Substitutions in a minibinder against a DUF3037 domain-containing protein

The target is a DUF3037 domain-containing protein, possibly one domain of a longer chain.

Target sequence: MTTATPSLLGFDYALLRAVPRVDRSERINVGALLYCPGADFLGAAIHVDADRLRALDPDIDIEMVTAALDTIRAVCAGGPEGGPAGSGTRGARFGWLTAPRSTVIQTSPVHGGLTTDPAAELKRLMGRLVH

Its site spans helices and loops. It includes an acidic stretch (D59, D61, E63), largely nonpolar surface (M64, A68, P84, A85, A92, G95, W96) and a loop running from A99 to V104. The binder has 84 residues and meets this site with two helices.

Starting binder: HLKKLSEKELKKYLRGAEYLYAMYVFSVKFAEKNILKNLKEKGNPSEEDRKEAEEEIKEAQKAWEEWFKEQMEKLFEKYFLPKN

The two are predicted to dock like this:
């Protein structure tokens, strides 16, 4: 019996990094973004370890970090909660999300990969690289 | 009437304002860069193409300025106005 081979789809991903003190450039992974155009997929997953952040900066404003990550999540979802950035295509939104910036939430460089299931891949990346 | 802020609360407000401003500046620059990139990708853009790009940039600048003002107002309300 022959089954169809699942389609391998190209995807791009980047880690979300909290930079408690931008001038010091110390960073902790707090999530991941994944864009898979072939599956019409743009997703974010977030996991904040407050104890690790406080170890880098005892005065860190966790509420501000959470608010910044909520904005990231809103832009991924699209629509007005993401502000003007939320109105673009998934590709344009991924571009805005991953463009270099000097803010408390930044991304890693964009990396490429192949997957048959982008949602499962995002979960896998979180387990291997963020948790 | 306005709340008096502790030193810690004032620091949080100022860091929030710095974040919003950084996002505003970044977002305008990103939009301008992308609009100009798309214009160059046409190879030989017409006068109408150039005018359209200029209008898109102005619209993006206005949208992000309005966003920034709204976010700053919400931040001010969070720290300086009483809750219920």
């Amino acid at each position: 019996m022959t089954t169809a081979t699942p389609s391998l789809l190209g995807f791009d991903y980047a880690l979300l990094r909290a930079v408690p003190r931008v001038d010091r450039s110390e960073r902790i992974n707090v999530g991941a973004l994944l864009y898979c155009p072939g599956a019409d997929f743009l997703g974010a997953a977030i996991h904040v370890d407050a104890d690790r952040l406080r170890a880098l900066d005892p005065d860190i404003d966790i509420e501000m970090v959470t608010a910044a990550l909520d904005t990231i999540r809103a832009v991924c979802a699209g629509g007005p909660e993401g502000g003007p950035a939320g109105s673009g295509t998934r590709g344009a939104r991924f571009g805005w999300l991953t463009a270099p910036r000097s803010t408390v939430i930044q991304t890693s460089p964009v990396h490429g990969g192949l997957t048959t299931d982008p949602a499962a891949e995002l979960k896998r990346l979180m387990g291997r690289l963020v948790h | 009437h306005l709340k008096k802020l502790s030193e810690k609360e004032l620091k949080k407000y100022l860091r929030g304002a710095e974040y919003l401003y950084a996002m505003y500046v970044f977002s305008v620059k990103f939009a301008e860069k992308n609009i100009l990139k798309n214009l160059k990708e046409k190879g030989n853009p017409s006068e109408e193409d150039r005018k359209e790009a200029e209008e898109e940039i102005k619209e993006a600048q206005k949208a992000w300025e309005e966003w920034f003002k709204e976010q700053m107002e919400k931040l001010f309300e969070k720290y300086f106005l009483p809750k219920n």

At the outset, binder helix 1 presents K12, Y19, M23, F26, S27 and F30, while helix 2 presents A63, W64, W67 and K78. Each step makes substitutions in the current lead, the best binder so far, and is compared with it. All structures and binding effects here are predicted, and none is measured.

Step 1. Predicted binding verdict for E54K: steady. This helix 2 position has no lasting contact with the target as either glutamate or lysine, which probably explains why reversing its charge matters little. The starting binder remains the current lead.

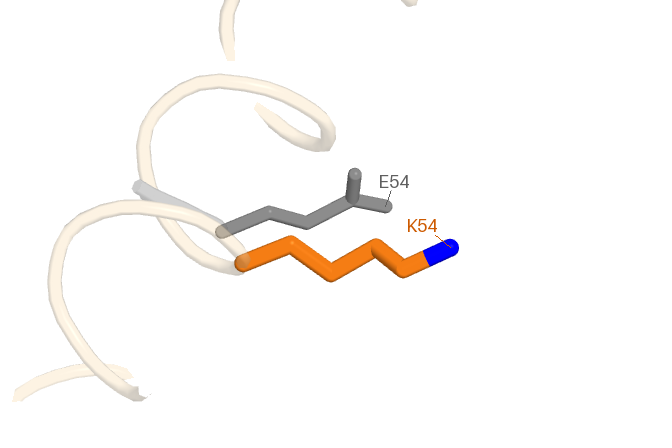
E54K, with the old side chain gray and the new one orange; target residues, blue in close-ups, are too distant to be drawn here. In every panel, a dashed line is a polar contact in that particular model; the text counts only contacts that most of the models share.

Step 2. The modelled grip of the A22K variant on the target tightens. On helix 1, alanine only grazes target T103, and lysine grazes both S102 and T103. A long side chain ending in an amine may suit this polar part of the loop, though such light contacts do not fully explain the gain. A22K is carried forward.

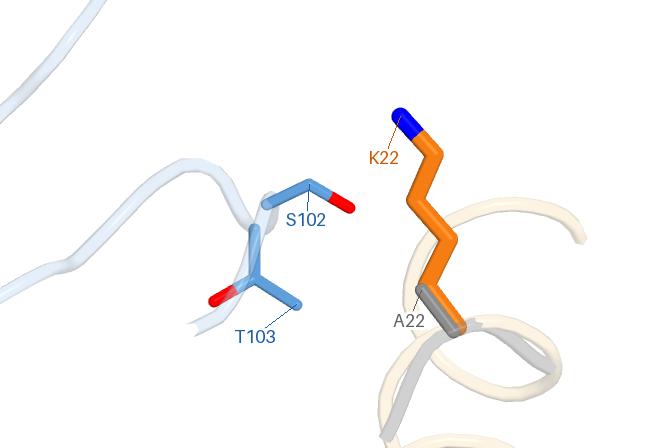
A22K beside target S102 and T103.

Step 3. When K22Q and K78V go into the binder, predicted affinity falls. Glutamine brushes target S102 and T103 much as lysine does, but valine on helix 2 gives up the salt bridge to target E63. The lost charge pair is a plausible cause, although neither substitution is tested alone. Both are dropped.

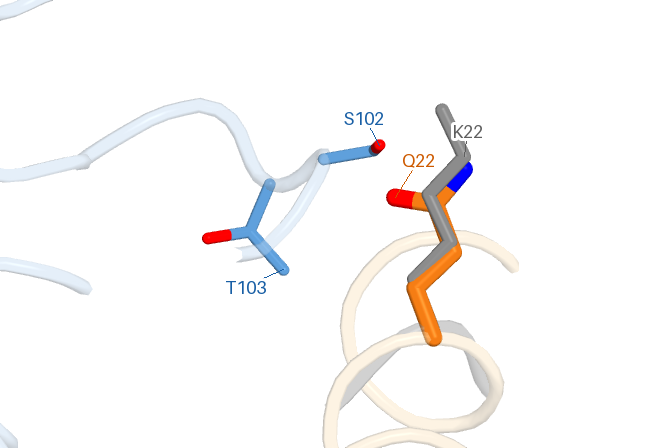
K22Q beside target S102 and T103.

Step 4. With G16R and F30L introduced, computed affinity rises. On helix 1, glycine scarcely reaches target M64, whereas arginine rests against it and forms salt bridges with target D61 and E63. Leucine keeps the phenylalanine's contacts with target W96 and A99 but loses G95. A positive charge at the acidic stretch is an appealing explanation, but the gain belongs to the pair, and both enter the current lead.

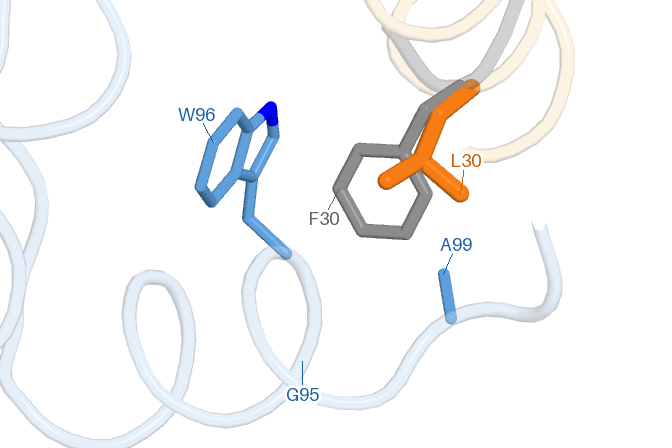
F30L with target G95, W96 and A99.

Step 5. Predicted binding verdict for K12N with F26L: steady. Binder position 12 only skims target D61 either way. Leucine at 26 retains target R101 but leaves W96 and A99, while binder K22 gains a hydrogen bond to the backbone of target S102. That bond may offset the lost packing. Neither substitution is kept.

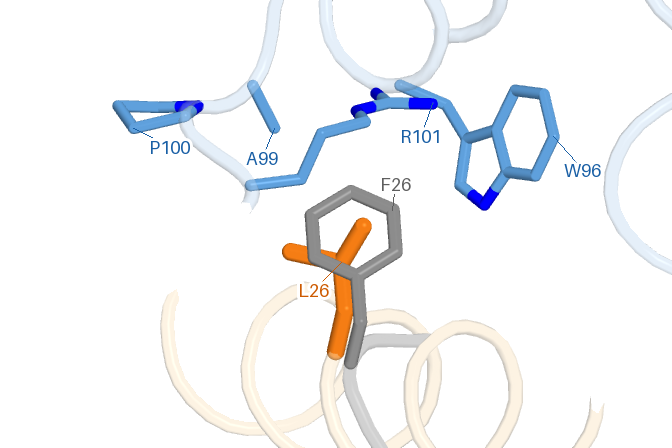
F26L with target W96, A99, P100 and R101.

Step 6. The modelled grip of the E32R variant neither tightens nor loosens. Although position 32 lies on helix 1, neither side chain engages the target consistently, so the new charge appears to have no partner there. The current lead stands.

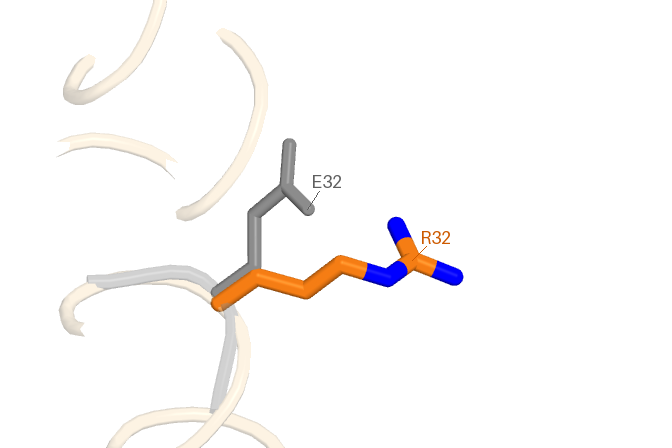
E32R, with no target residue near enough to draw.

Step 7. When F26Q, S27R, L30W and W64I go in together, predicted affinity falls sharply. In the current lead all four positions meet target W96, with S27 hydrogen bonding and the others packing. The variant cannot be placed reliably, so its contacts are unknown. Changing size and polarity all around that tryptophan may spoil the fit. The set is discarded.

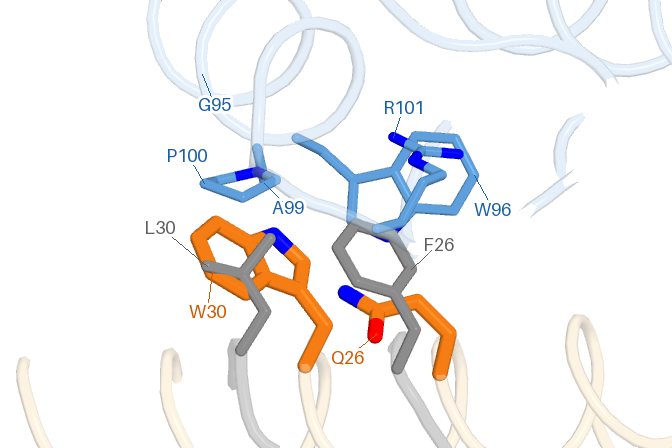
F26Q and L30W with target G95, W96 and A99 to R101.

Step 8. With E41D introduced, computed affinity holds steady. Shortening this acidic side chain on helix 1 leaves it without a stable target contact, as before. Elsewhere, binder R15 loses its hydrogen bond to the backbone of target D59, suggesting that this bond is dispensable. E41D is not retained.

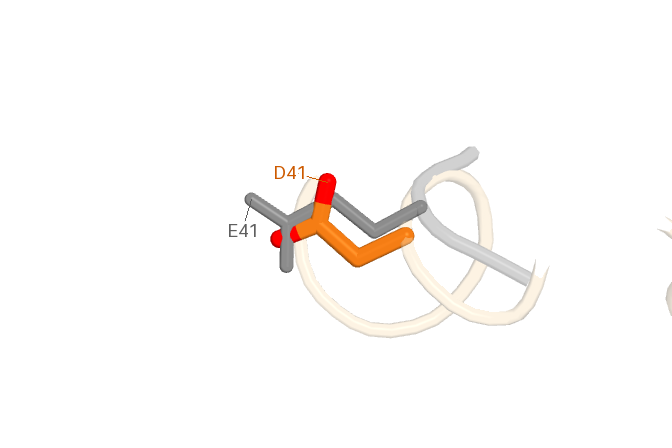
E41D, with no target residue within drawing range.

Step 9. Predicted binding verdict for R15A with F26Y: much worse. Alanine on helix 1 trades the bond to target D59 for a faint touch on M64. Tyrosine keeps the phenylalanine's packing, adds target P100, and hydrogen bonds to R101 and the backbones of W96 and A99. Binder M23 also gains contact with target R101. These richer contacts do not explain the loss, which might reflect the removed charge or the cost of burying a hydroxyl. The current lead is unchanged.

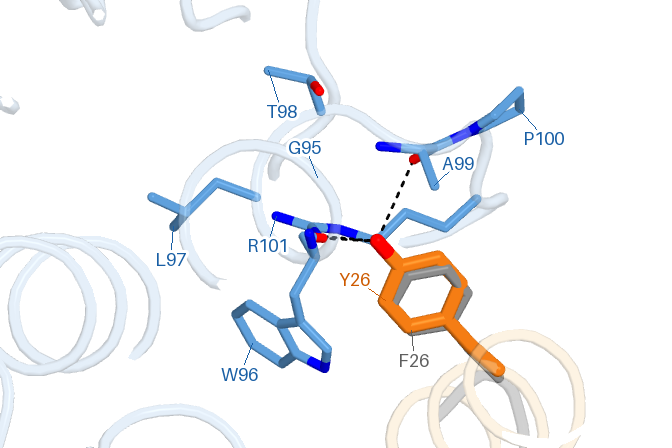
F26Y with the target segment from G95 to R101.

Step 10. The modelled grip of the variant carrying R16N, F26L, S27D and A63P loosens greatly, and no trustworthy arrangement of the complex emerges. Asparagine lacks the charge that pairs with target D61 and E63, and aspartate puts a charge where serine bonds to target W96. Proline may distort helix 2 where it meets target P84. F26L is tolerated in step 5, making the other three likelier causes. None is kept.

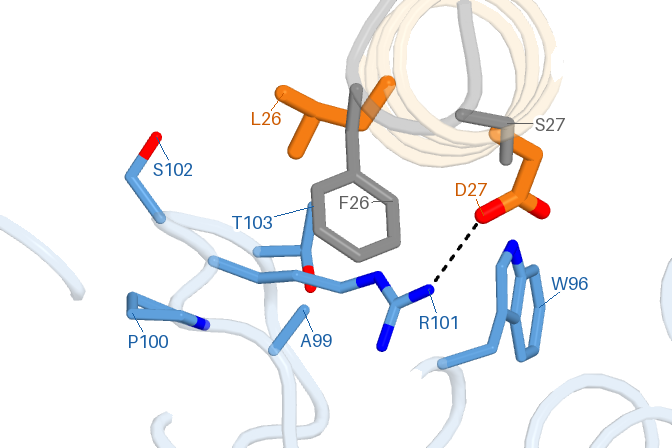
F26L and S27D with target W96 and A99 to T103.

Step 11. When Y19F, A63F, W64M and W67Y go in, predicted affinity drops steeply. Binder Y19 on helix 1 normally lies against target M64, A68, T103 and V104. The three helix 2 residues gather at target P84, with binder W64 also reaching target A85 and W96. The variant's placement is uncertain, so a poorer fit around the proline is only a guess. The current lead stays.

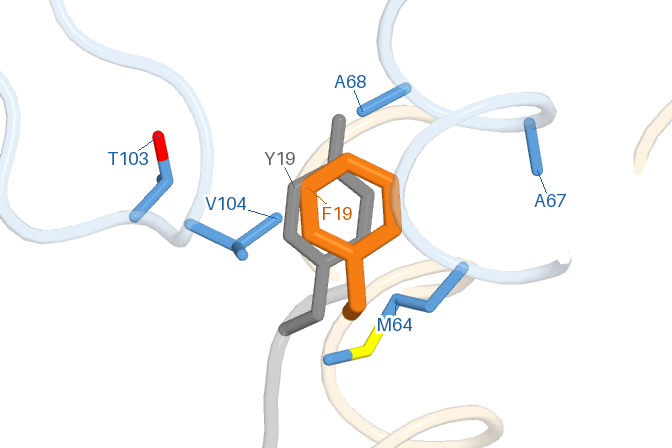
Y19F with target M64, A67, A68, T103 and V104.

Step 12. With K12E, R16S, F26W and K78L introduced, computed affinity falls a long way, and the new contacts cannot be assigned with confidence. The binder loses positive side chains near target D61 and E63 and gains a negative one, which could repel that stretch. Tryptophan also adds bulk where phenylalanine fits against target W96, A99 and R101. All four are dropped.

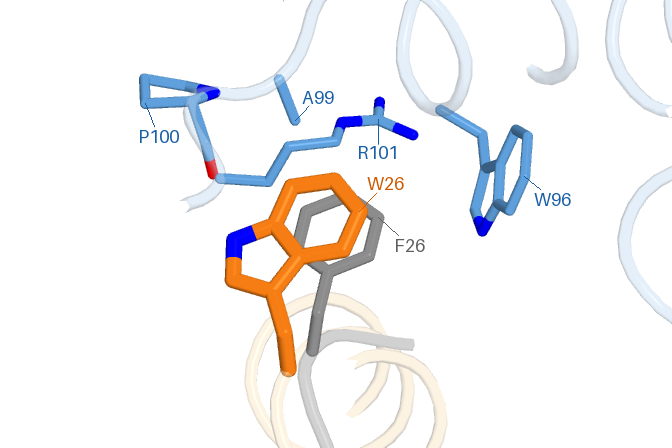
F26W, with the variant laid onto the earlier design's pose, beside target W96, A99, P100 and R101.

Step 13. Predicted binding verdict for K12L, R15M, L30M and K78L: much worse. Binder L12 sits more closely against target D61, but cannot complement its charge. Binder M15 loses the bond to target D59 and just brushes M64, while binder L78 loses a light contact with target E63. At position 30, methionine keeps target A99 but leaves W96. Reduced positive charge and poorer packing may both contribute. The set is not adopted.

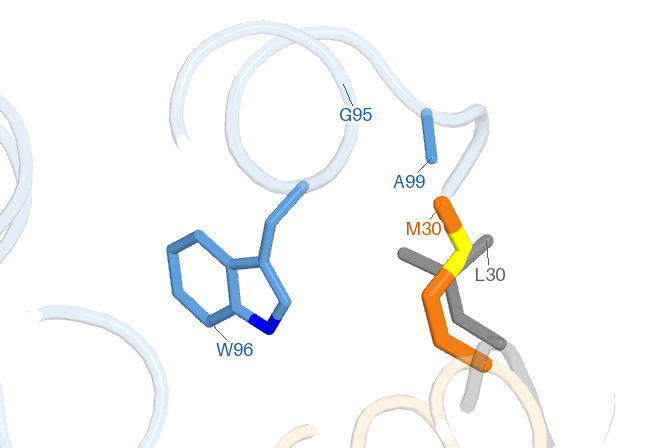
L30M with target G95, W96 and A99.

Step 14. The modelled grip of the F26I and L30G variant loosens. Isoleucine holds only target R101, and glycine has no side chain to offer, so neither position now covers target W96 or A99. Binder K22 gains its bond to the target S102 backbone, apparently too little compensation. Glycine may also weaken the helix. Both substitutions are set aside.

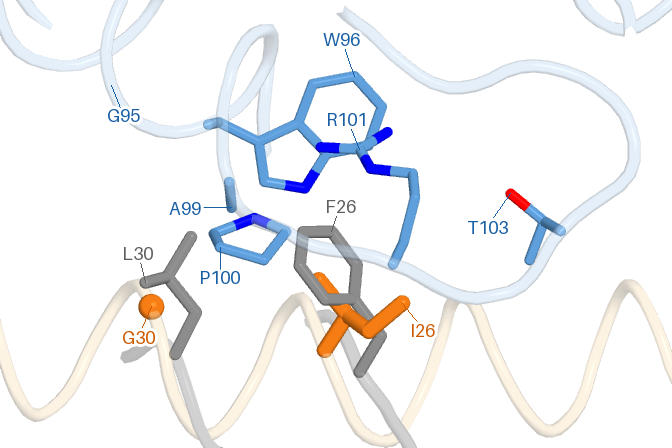
F26I and L30G with target G95, W96, A99 to R101 and T103.

Step 15. When M23I and F26I go in, predicted affinity holds. Binder position 23 goes from packing against target W96 and T103 to skimming them and R101, and position 26 only grazes target P100. Binder K22 again bonds to the target S102 backbone, perhaps balancing the looser fit. Since F26I is tolerated here, L30G looks the likelier problem in step 14. The current lead stands.

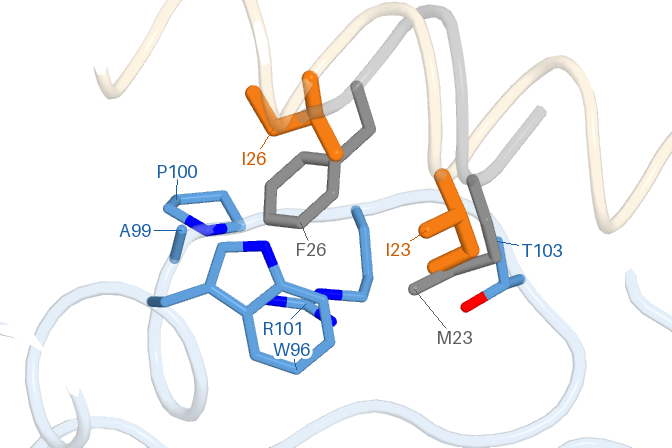
F26I and M23I with target W96, A99 to R101 and T103.

Step 16. With Y19H, M23L, F26L and A63V introduced, computed affinity holds steady. Histidine keeps target M64 and T103 but loses A68 and V104. Binder L23 and V63 preserve their positions' contacts, while L26 keeps only target R101. Binder R15 loses its bond to target D59, and binder W64 leaves target W96. New bonds from binder K22 to the backbone and side chain of target S102 may compensate. Nothing is carried forward.

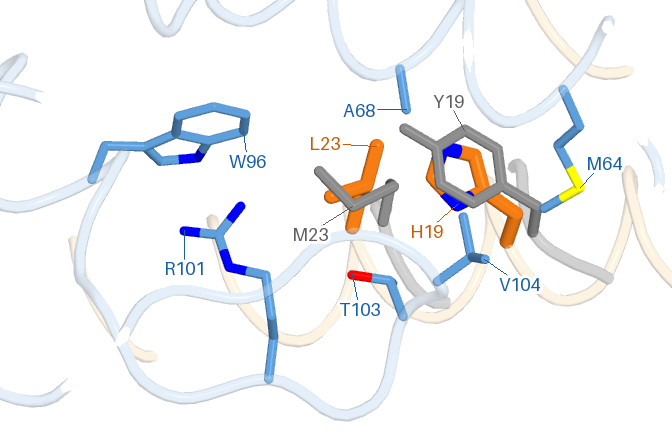
Y19H and M23L with target M64, A68, W96, R101, T103 and V104.

Step 17. Predicted binding verdict for F26W with A63V: much worse. Tryptophan retains target W96, A99 and R101, adding packing and a backbone hydrogen bond at P100, but binder M23 comes off target T103. Valine still meets target P84 and is tolerated in step 16. Suspicion therefore falls on the larger ring, which may disturb its neighbours. The pair is discarded.

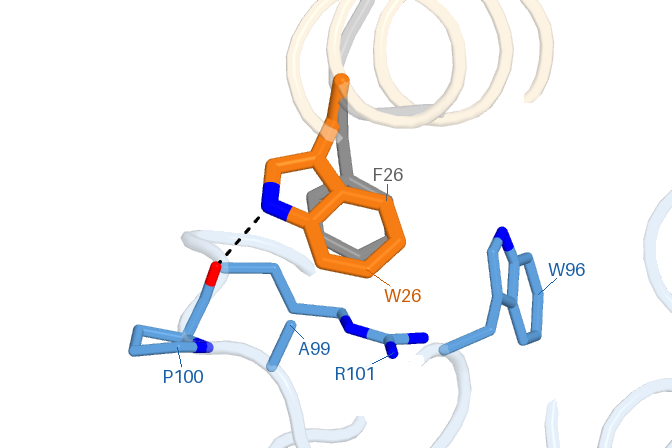
F26W with target W96, A99, P100 and R101.

Step 18. The modelled grip of the M23F variant loosens greatly. Phenylalanine keeps target W96 but exchanges T103 for T71. As leucine and isoleucine are tolerated here in combinations, the rigid, bulkier ring probably fits this space poorly. The current lead keeps methionine.

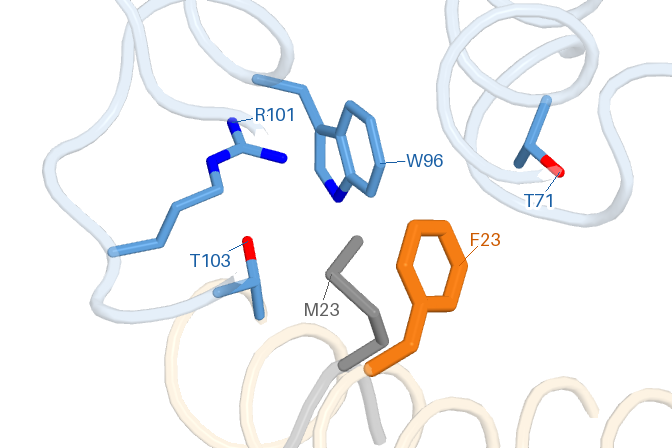
M23F with target T71, W96, R101 and T103.

Step 19. When L30F, N34Y, E73K and Y79F go in, predicted affinity rises. The restored phenylalanine regains target G95 alongside W96 and A99. One turn along helix 1, tyrosine reaches target A92, where asparagine has no lasting contact. Binder positions 73 and 79 on helix 2 stay unengaged. Binder K22 gains the target S102 backbone bond, and binder R15 loses its bond to target D59. Broader aromatic packing may explain the gain, but no substitution is isolated. All four are kept.

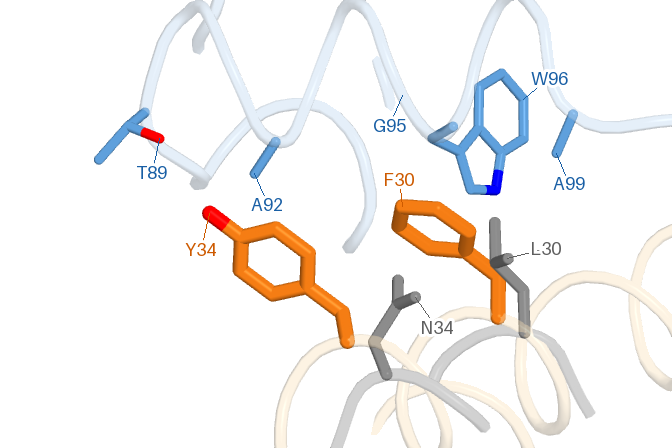
L30F and N34Y with target T89, A92, G95, W96 and A99.

The step 19 design is the best overall, with a confidently modelled interface and far better predicted binding than the start. It carries G16R, A22K, N34Y, E73K and Y79F, with position 30 back at phenylalanine.

Final binder: HLKKLSEKELKKYLRRAEYLYKMYVFSVKFAEKYILKNLKEKGNPSEEDRKEAEEEIKEAQKAWEEWFKEQMKKLFEKFFLPKN

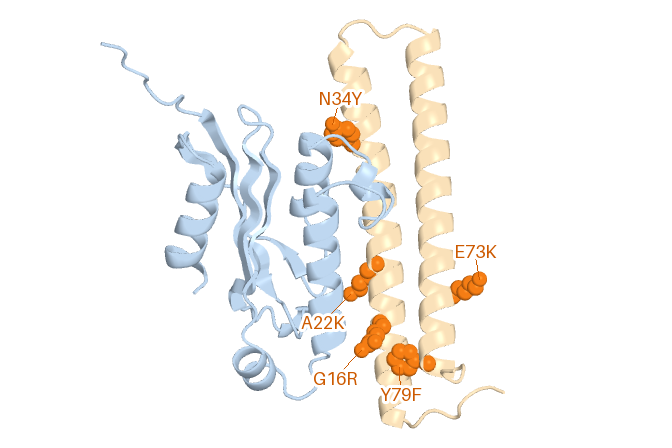
The whole final complex, with the target pale blue, the binder pale orange and side chains that differ from the start as orange spheres.

For this target, the predictions favor positive charge beside a closely fitted nonpolar face. Binder K12, R16 and K78 face target D61 and E63, and lysine at binder position 22, the only gain shown by a lone substitution, reaches target S102. Binder Y19, an aliphatic residue at 23, F26, and phenylalanine or leucine at 30 cover the surface around target T103 and W96, with binder Y34 extending it to target A92. Binder S27 hydrogen bonds to target W96, while binder A63, W64 and W67 enclose target P84.

The predictions argue most directly against phenylalanine at binder position 23. Combined substitutions also caution against tyrosine or tryptophan at 26, where smaller aliphatic residues can be tolerated, and against glycine at 30. The same caution applies to stripping positive charge from opposite the acidic stretch, or broadly reshaping the binder around target W96 or P84. Added contacts alone do not ensure better predicted binding, and the lone substitutions away from the interface leave it about the same.